Editing a minibinder against a hemerythrin-like protein

A histidine stood out at the binding site, set on a helix near a tyrosine and beside a stretch that mixed acidic side chains with small hydrophobic ones. The target was a hemerythrin-like domain-containing protein from Carbonactinospora thermoautotrophica, and the binder had 63 residues.

Target sequence: MEEKNRMARAREQQETRQEDVVDLLLRQHERIRLLFAEVLDAEGEQRGESFQRLVRLLAVHETAEEMVVHPQARPSFAGGESVVDALLLEEREAKEVLSELDRMGPDAPDFERKLIKLRDMVLAHAAHEAQYEFPGLRQGHDPGRLRLMAQAVRAAEAMAPGVEADIAVGSLASLIDHTRDVVQNVMEGRSPS

Starting binder: MSKVEEVLEKAKKTYKDNPEKLERFKERVDILLKKYDPDEYDIEPIKKGNGGYLVIFIKKNKQ

The predicted pose of the binder on its target:
Amino acid sequence: MEEKNRMARAREQQETRQEDVVDLLLRQHERIRLLFAEVLDAEGEQRGESFQRLVRLLAVHETAEEMVVHPQARPSFAGGESVVDALLLEEREAKEVLSELDRMGPDAPDFERKLIKLRDMVLAHAAHEAQYEFPGLRQGHDPGRLRLMAQAVRAAEAMAPGVEADIAVGSLASLIDHTRDVVQNVMEGRSPS
Amino acid sequence: MSKVEEVLEKAKKTYKDNPEKLERFKERVDILLKKYDPDEYDIEPIKKGNGGYLVIFIKKNKQ
């Protein structure tokens, strides 16, 4: 085993443990951006597969934000309640477009146009979070609290395919429900049994 | 002109070539105004370069 690879993995694990929730969410936004590009560049079966990975990543990312990030952001800064309310409206609109894409499937004539629309909505939403919500969240909580939130968000991220999601999840709704259970257990300090 | 009207006029200019985005923006403002009374809150539009407007409401300083 090459010494360089061993040291690279050790450094990555240490950086992950020191990461606060804002750092983690910004990395997830970049992963989402890249996955949108992958779907748009893919064809045939590969497009369908990459789109399903995008759907799952968006679902677990949004679930963690709804359960952990937004509730903690509301009281963290002046205007936090209205910022979160406005962000949730953007999320509802994006969910509607995502549902249309999922129903029509990747071979539909309008799929690419609606996927571009969804990408633009999601990236704009992410920019709004980074501009206003995340700085307020970071100001309103000590570093230990921010790292606990990161643990919960990281547990949600592990439910997305292509990382450590080995469970047989039959539907998107089941994935969301399981993600909620995992996040809640982390935030409550319970050990998984 | 009220601050709400000023925000809507800015949005009309920003979204002049995208009536669907303008309509969605107006709907979000209408929903938020049901919770955030302009007599108690100042409306503030926040623009991120490539993101369009996010509208927030900040409670007025009452003394």

All structures were modelled, and every effect on binding came from a computed interface score, not an experiment. Below, edited residues belong to the binder and the residues they touch belong to the target. The starting binder served as the first working design.

The first design put aspartate in place of Tyr36 and valine in place of Gly51. The tyrosine had packed on the target's Ser82 and Asp85 and hydrogen-bonded to Asp85 and the backbone of Glu81 and Ser82; the glycine grazed Ala124 and His128. The pair was predicted to be very harmful. No reliable pose emerged, perhaps because a short acid could not replace the ring and would repel Asp85.

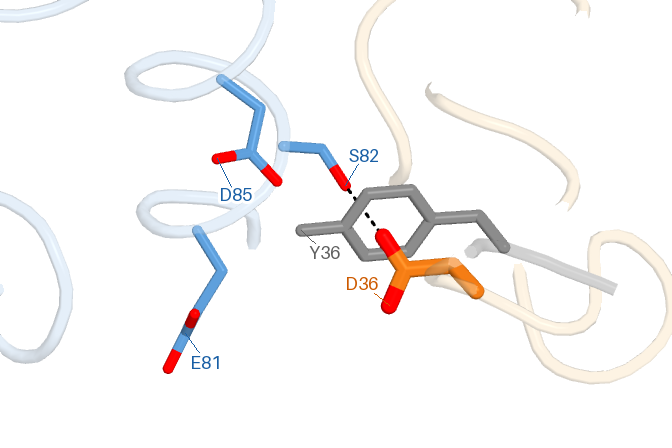
Aspartate in place of Tyr36 near Glu81, Ser82 and Asp85, with the old side chain gray, the new one orange and target residues blue. These views use one predicted model apiece and draw its polar contacts as dashes; the text goes by what most predictions agree on, which may be fewer bonds.

Next came phenylalanine in place of Leu54, which packed on Ala86, Leu87 and His128, and glutamate in place of Val55, which brushed Ser82 and Ala86. This design was far inferior by the score and could not be placed with confidence. The ring may have crowded the hydrophobic patch, or the acid may have suited its acidic surroundings poorly.

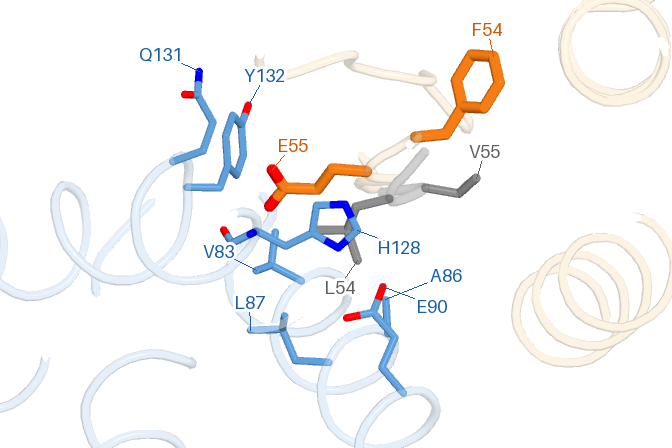
Phenylalanine in place of Leu54 and glutamate in place of Val55, with the target's Ala86, Leu87 and His128.

The backbone of Gly52 hydrogen-bonded to His128, while Tyr53 lay lightly against Glu90 and His128. Asparagine in place of Gly52, with arginine in place of Tyr53, was predicted to be severely harmful. The binding position became uncertain. Glycine allows unusually tight turns, which this loop may have needed.

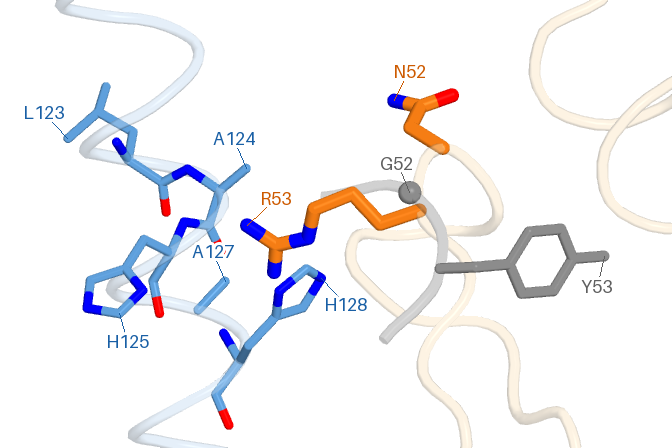
Asparagine in place of Gly52 and arginine in place of Tyr53, near the target's Ala124 and His128.

Glutamate in place of Tyr36 and alanine in place of Leu54 altered both the hydrogen-bonding ring and the leucine on the hydrophobic patch. By the score, the result was far inferior, with no dependable pose. Alanine probably left a gap, while glutamate again brought negative charge toward Asp85.

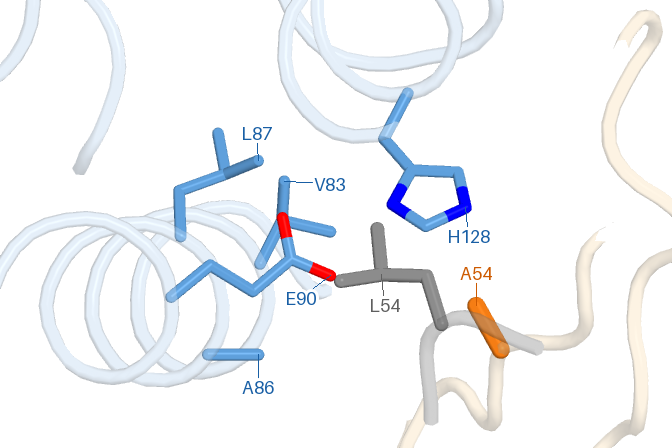
Alanine in place of Leu54, with the target's Ala86, Leu87 and His128.

On the binder's second helix, Arg28 packed on Leu89 and formed a salt bridge with Glu93, and Lys35 bridged to Asp85 despite lying near the target's Arg74. Methionine in place of Arg28 and histidine in place of Lys35 were together predicted to be highly harmful. The complex was left unresolved, plausibly because two positive charges facing acids had gone.

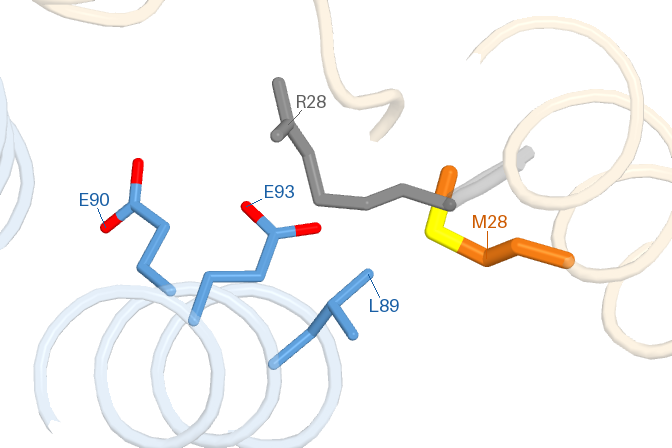
Methionine in place of Arg28, beside the target's Leu89, Glu90 and Glu93.

Another design had glycine in place of Arg24, which rested on Glu93, and glutamate in place of Lys35, the partner of Asp85. It proved much inferior by the score and lacked a trustworthy pose. Glutamate might have suited Arg74 but would repel Asp85, and glycine tends to weaken helices.

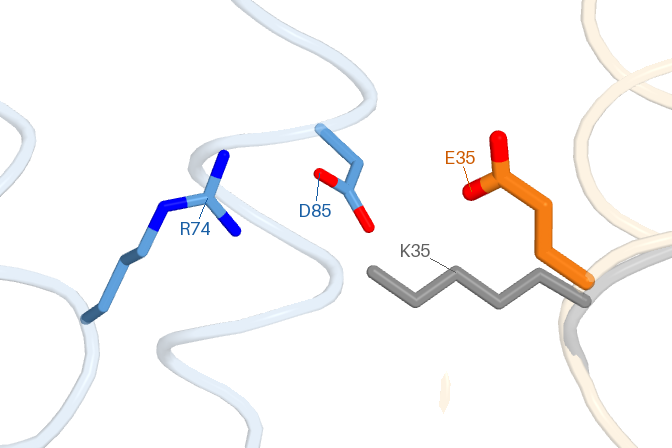
Glutamate in place of Lys35, with the target's Arg74 and Asp85.

Asparagine in place of Tyr36, the ring on Ser82 and Asp85, came with tryptophan in place of Lys48, which packed on Ala127 and Gln131 and hydrogen-bonded to the latter. The edits were predicted to be very harmful, and no clear arrangement was found. Asparagine is neutral, so lost reach and packing may have mattered at position 36, though the bulky tryptophan could also have been responsible.

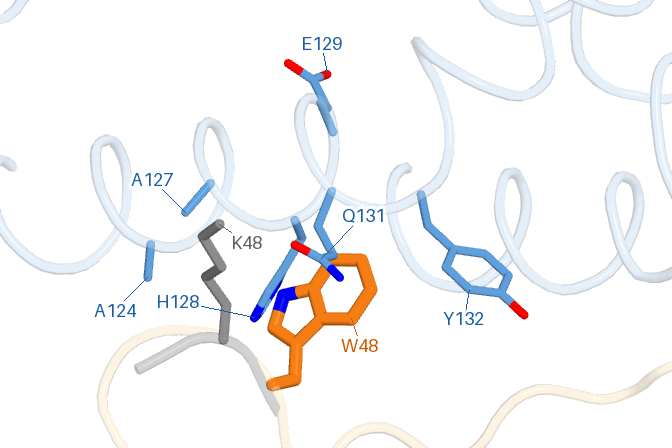
Tryptophan in place of Lys48, near the target's Ala127, Gln131 and Tyr132.

The same asparagine in place of Tyr36 was then paired with histidine in place of Ile31, which packed on Leu89. This too was far inferior by the score, without a credible pose. Loss of the tyrosine was the likely common thread, although a polar ring would also be a poor partner for Leu89.

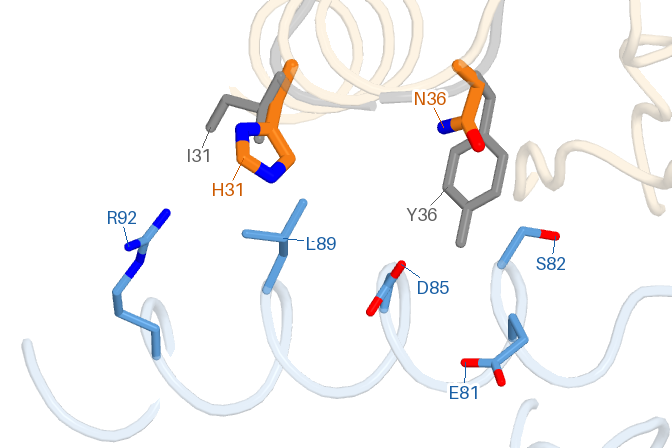
Asparagine in place of Tyr36 and histidine in place of Ile31, with the target's Ser82, Asp85 and Leu89.

Asparagine in place of Arg28, the partner of Leu89 and Glu93, was combined with glutamine in place of Gly52, whose backbone bonded to His128. The combination was predicted to be harmful. Asn28 still packed on Leu89 but offered Glu93 only a hydrogen bond, and Gln52 merely skimmed Ala124 and His128. The binder's Leu32 also left Ala86, and its Lys48 lost the bond to Gln131, suggesting a looser fit overall.

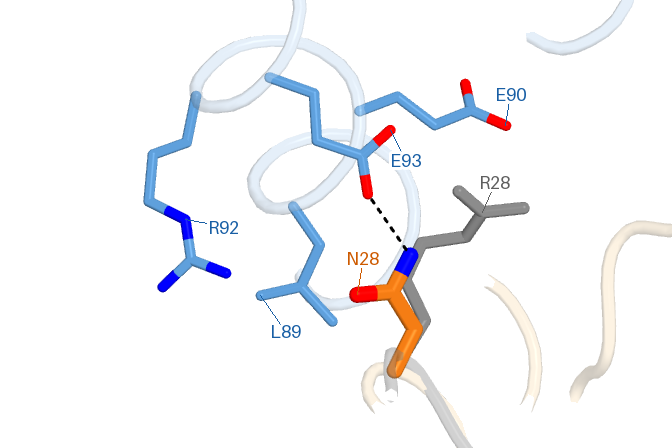
Asparagine in place of Arg28, beside the target's Leu89 and Glu93.

On the binder's strands, Ile46 packed on Tyr132, whereas Lys59 had no stable contact. Valine in place of Ile46 and proline in place of Lys59 were predicted to be helpful, and this became the working design. Val46 made no lasting contact, Pro59 just reached Gly79, and Lys48 lost its hydrogen bond to Gln131. These contacts did not explain the gain.

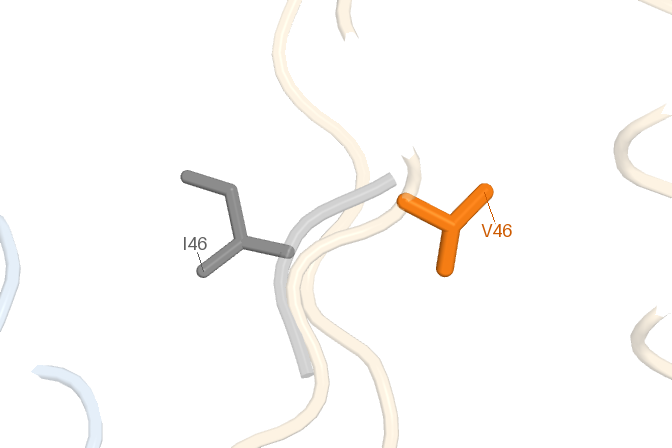
Valine in place of Ile46, with no target residue near enough to draw.

Leucine in place of Ile31 and glutamate in place of Leu32 changed two residues that packed on Leu89, the second also covering Asp85 and Ala86. The design was inferior by the score. Neither new residue held contact, and the binder shifted: its Glu44 gained Tyr132 and its Val46 gained His128, but the salt bridges from Glu20 to the target's Lys117 and from Arg28 to Glu93 disappeared. An acid beside Asp85 may have pushed the helix away.

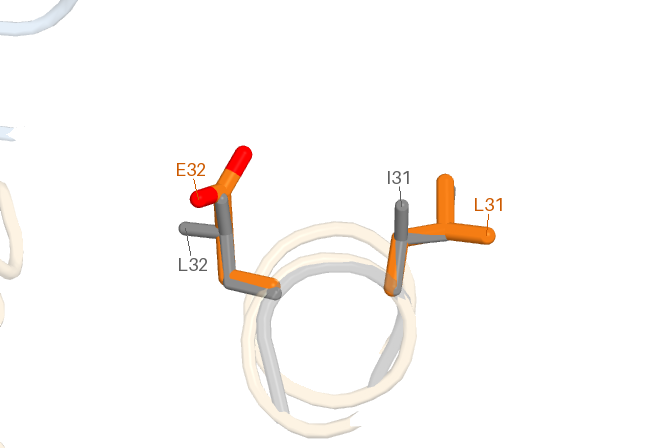
Leucine in place of Ile31 and glutamate in place of Leu32, with no target residue within drawing range.

In the working design, Glu23 had no regular partner, and Arg24 formed a salt bridge with Glu93 while lying near the like-charged Lys117. Lysine in place of Glu23 and glutamate in place of Arg24 were predicted to be harmless, leaving the score about level, and were not kept. The pose differed, and neither new residue engaged the target. Losing the bridge may have been offset by easing repulsion from Lys117.

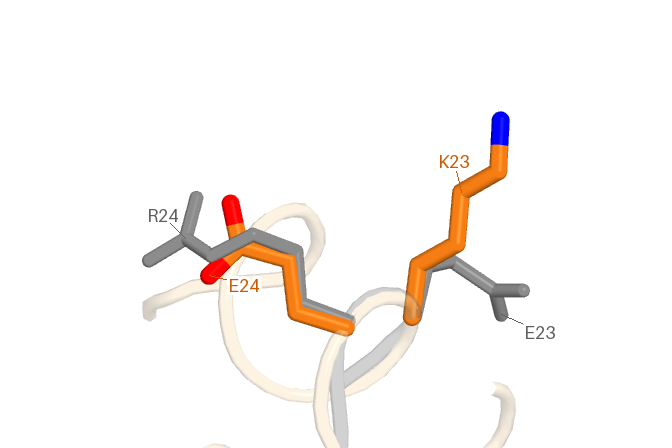
Lysine in place of Glu23 and glutamate in place of Arg24, with no target residue close enough to show.

Tyrosine in place of Lys35, which bridged to Asp85, accompanied phenylalanine in place of Lys48, which by then only grazed Tyr132. The score marked this design as far inferior, and its placement was unreliable. The lost salt bridge seemed the likelier cause, although a ring at position 48 could have contributed.

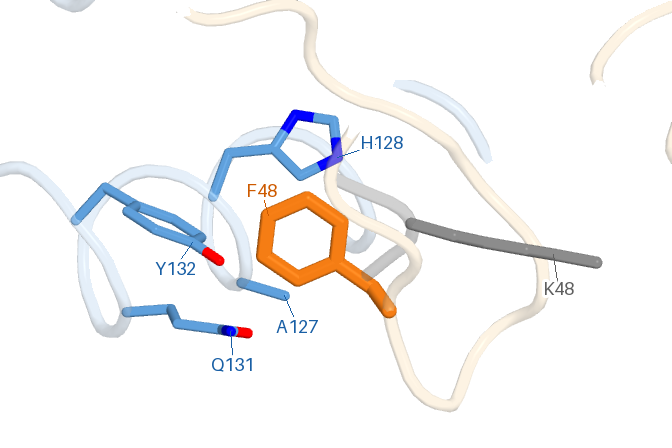
Phenylalanine in place of Lys48, near the target's Gln131 and Tyr132.

Lysine in place of Val46, which had no settled contact, came with isoleucine in place of Val55, which brushed Ala86. The result was far superior by the score and became the working design. Lys46 packed on Tyr132, while Ile55 lightly touched Ser82 and Ala86. Lysine's long chain can lie along an aromatic ring, and isoleucine suits a strand, so either edit may have helped.

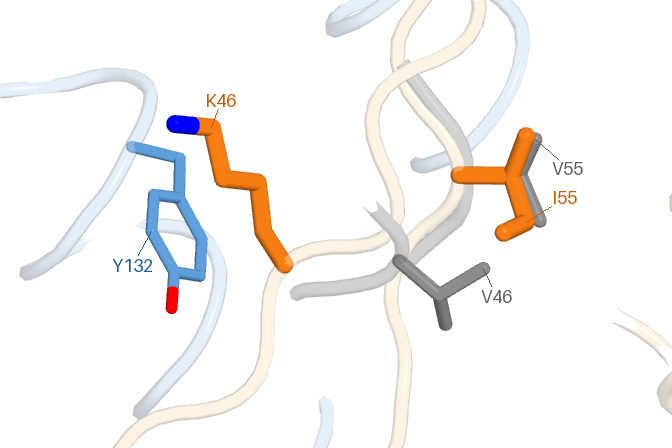
Lysine in place of Val46 and isoleucine in place of Val55, with the target's Tyr132.

Arg28 now packed on Leu89, Glu90 and Glu93 and bridged to Glu93, while Lys35 still paired with Asp85. Phenylalanine in place of Arg28 and glutamate in place of Lys35 were predicted to be strongly harmful. No convincing pose remained, probably because the helix no longer complemented the acidic surface.

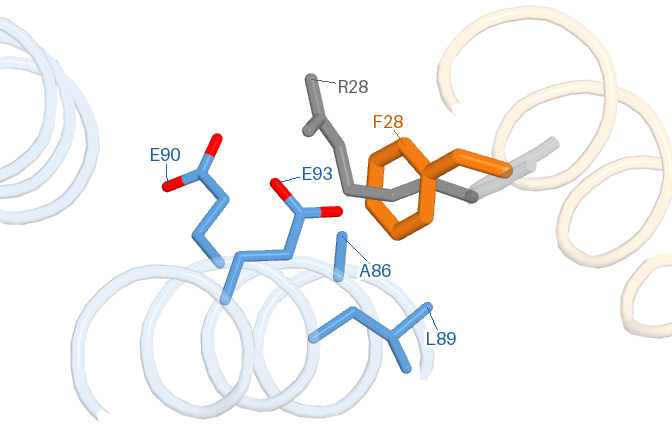
Phenylalanine in place of Arg28, beside the target's Leu89, Glu90 and Glu93.

Isoleucine in place of Lys46, which lay on Tyr132, was tried with proline in place of Ile55, which skimmed Ser82 and Ala86. By the score, this design was inferior. Both positions kept their contacts, but Lys48 no longer packed on Gln131. Proline lacks a backbone NH and may have disturbed the strand, or lysine's charge may have been missed.

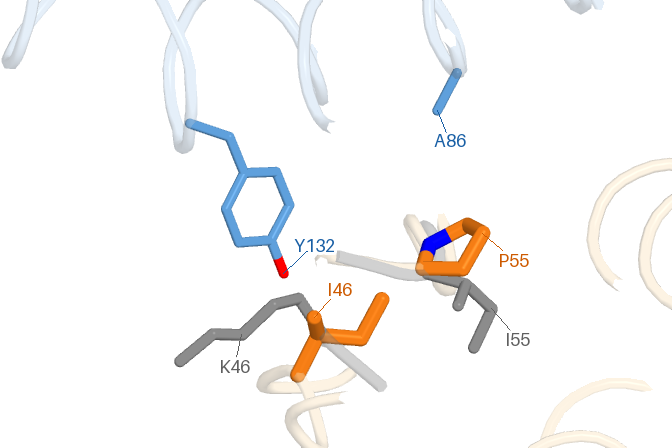
Isoleucine in place of Lys46 and proline in place of Ile55, with the target's Ala86 and Tyr132.

The backbone of Gly51 had come to hydrogen-bond with His128, and Pro59 still grazed Gly79. Serine in place of Gly51 and leucine in place of Pro59 were predicted to be very harmful, leaving the pose in doubt. Even a small side chain may have strained the loop, though the proline's loss could also have mattered.

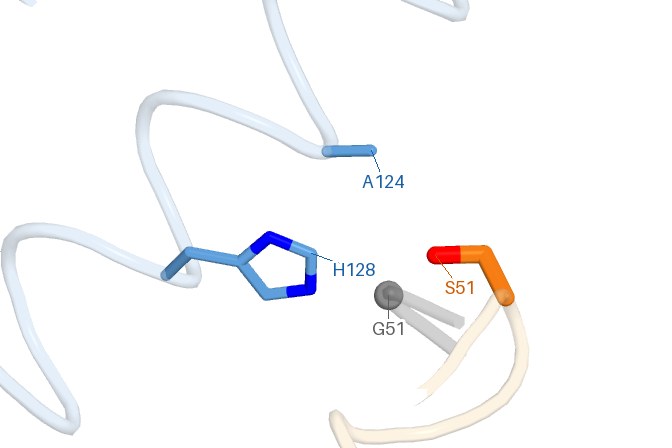
Serine in place of Gly51, near the target's Ala124 and His128.

The best design therefore carried Lys46, Ile55 and Pro59. It was far superior to the start by the score, with a confidently modelled interface.

Final binder: MSKVEEVLEKAKKTYKDNPEKLERFKERVDILLKKYDPDEYDIEPKKKGNGGYLIIFIPKNKQ

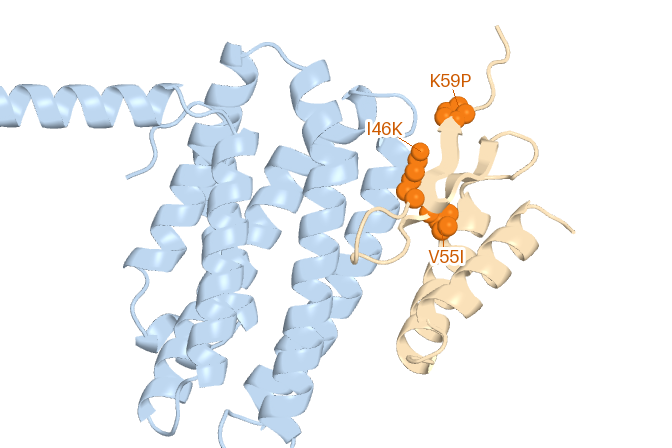
The final complex, with the target pale blue, the binder pale orange and side chains that differ from the start as orange spheres.

Since edits came in pairs, each preference remained an inference. On the binder's helix, the predictions favored positive charge at Arg28 and Lys35, facing the target's Glu93 and Asp85, and hydrophobic Ile31 and Leu32 over Leu89, while Arg24 appeared more dispensable. Just beyond the helix, they favored Tyr36, whose ring both packed and hydrogen-bonded around Ser82 and Asp85.

Elsewhere on the binder, they favored Leu54 on the target's Ala86, Leu87 and His128, glycines at 51 and 52 presenting backbone to His128, and Lys46 along Tyr132, accompanied by Ile55 and Pro59. The binder's Glu20, Ile56 and Phe57 also made contacts but went untested. The predictions disfavored acids facing Asp85, side chains on the two loop glycines, aromatic rings at 48, and either a much smaller or a bulkier residue at 54.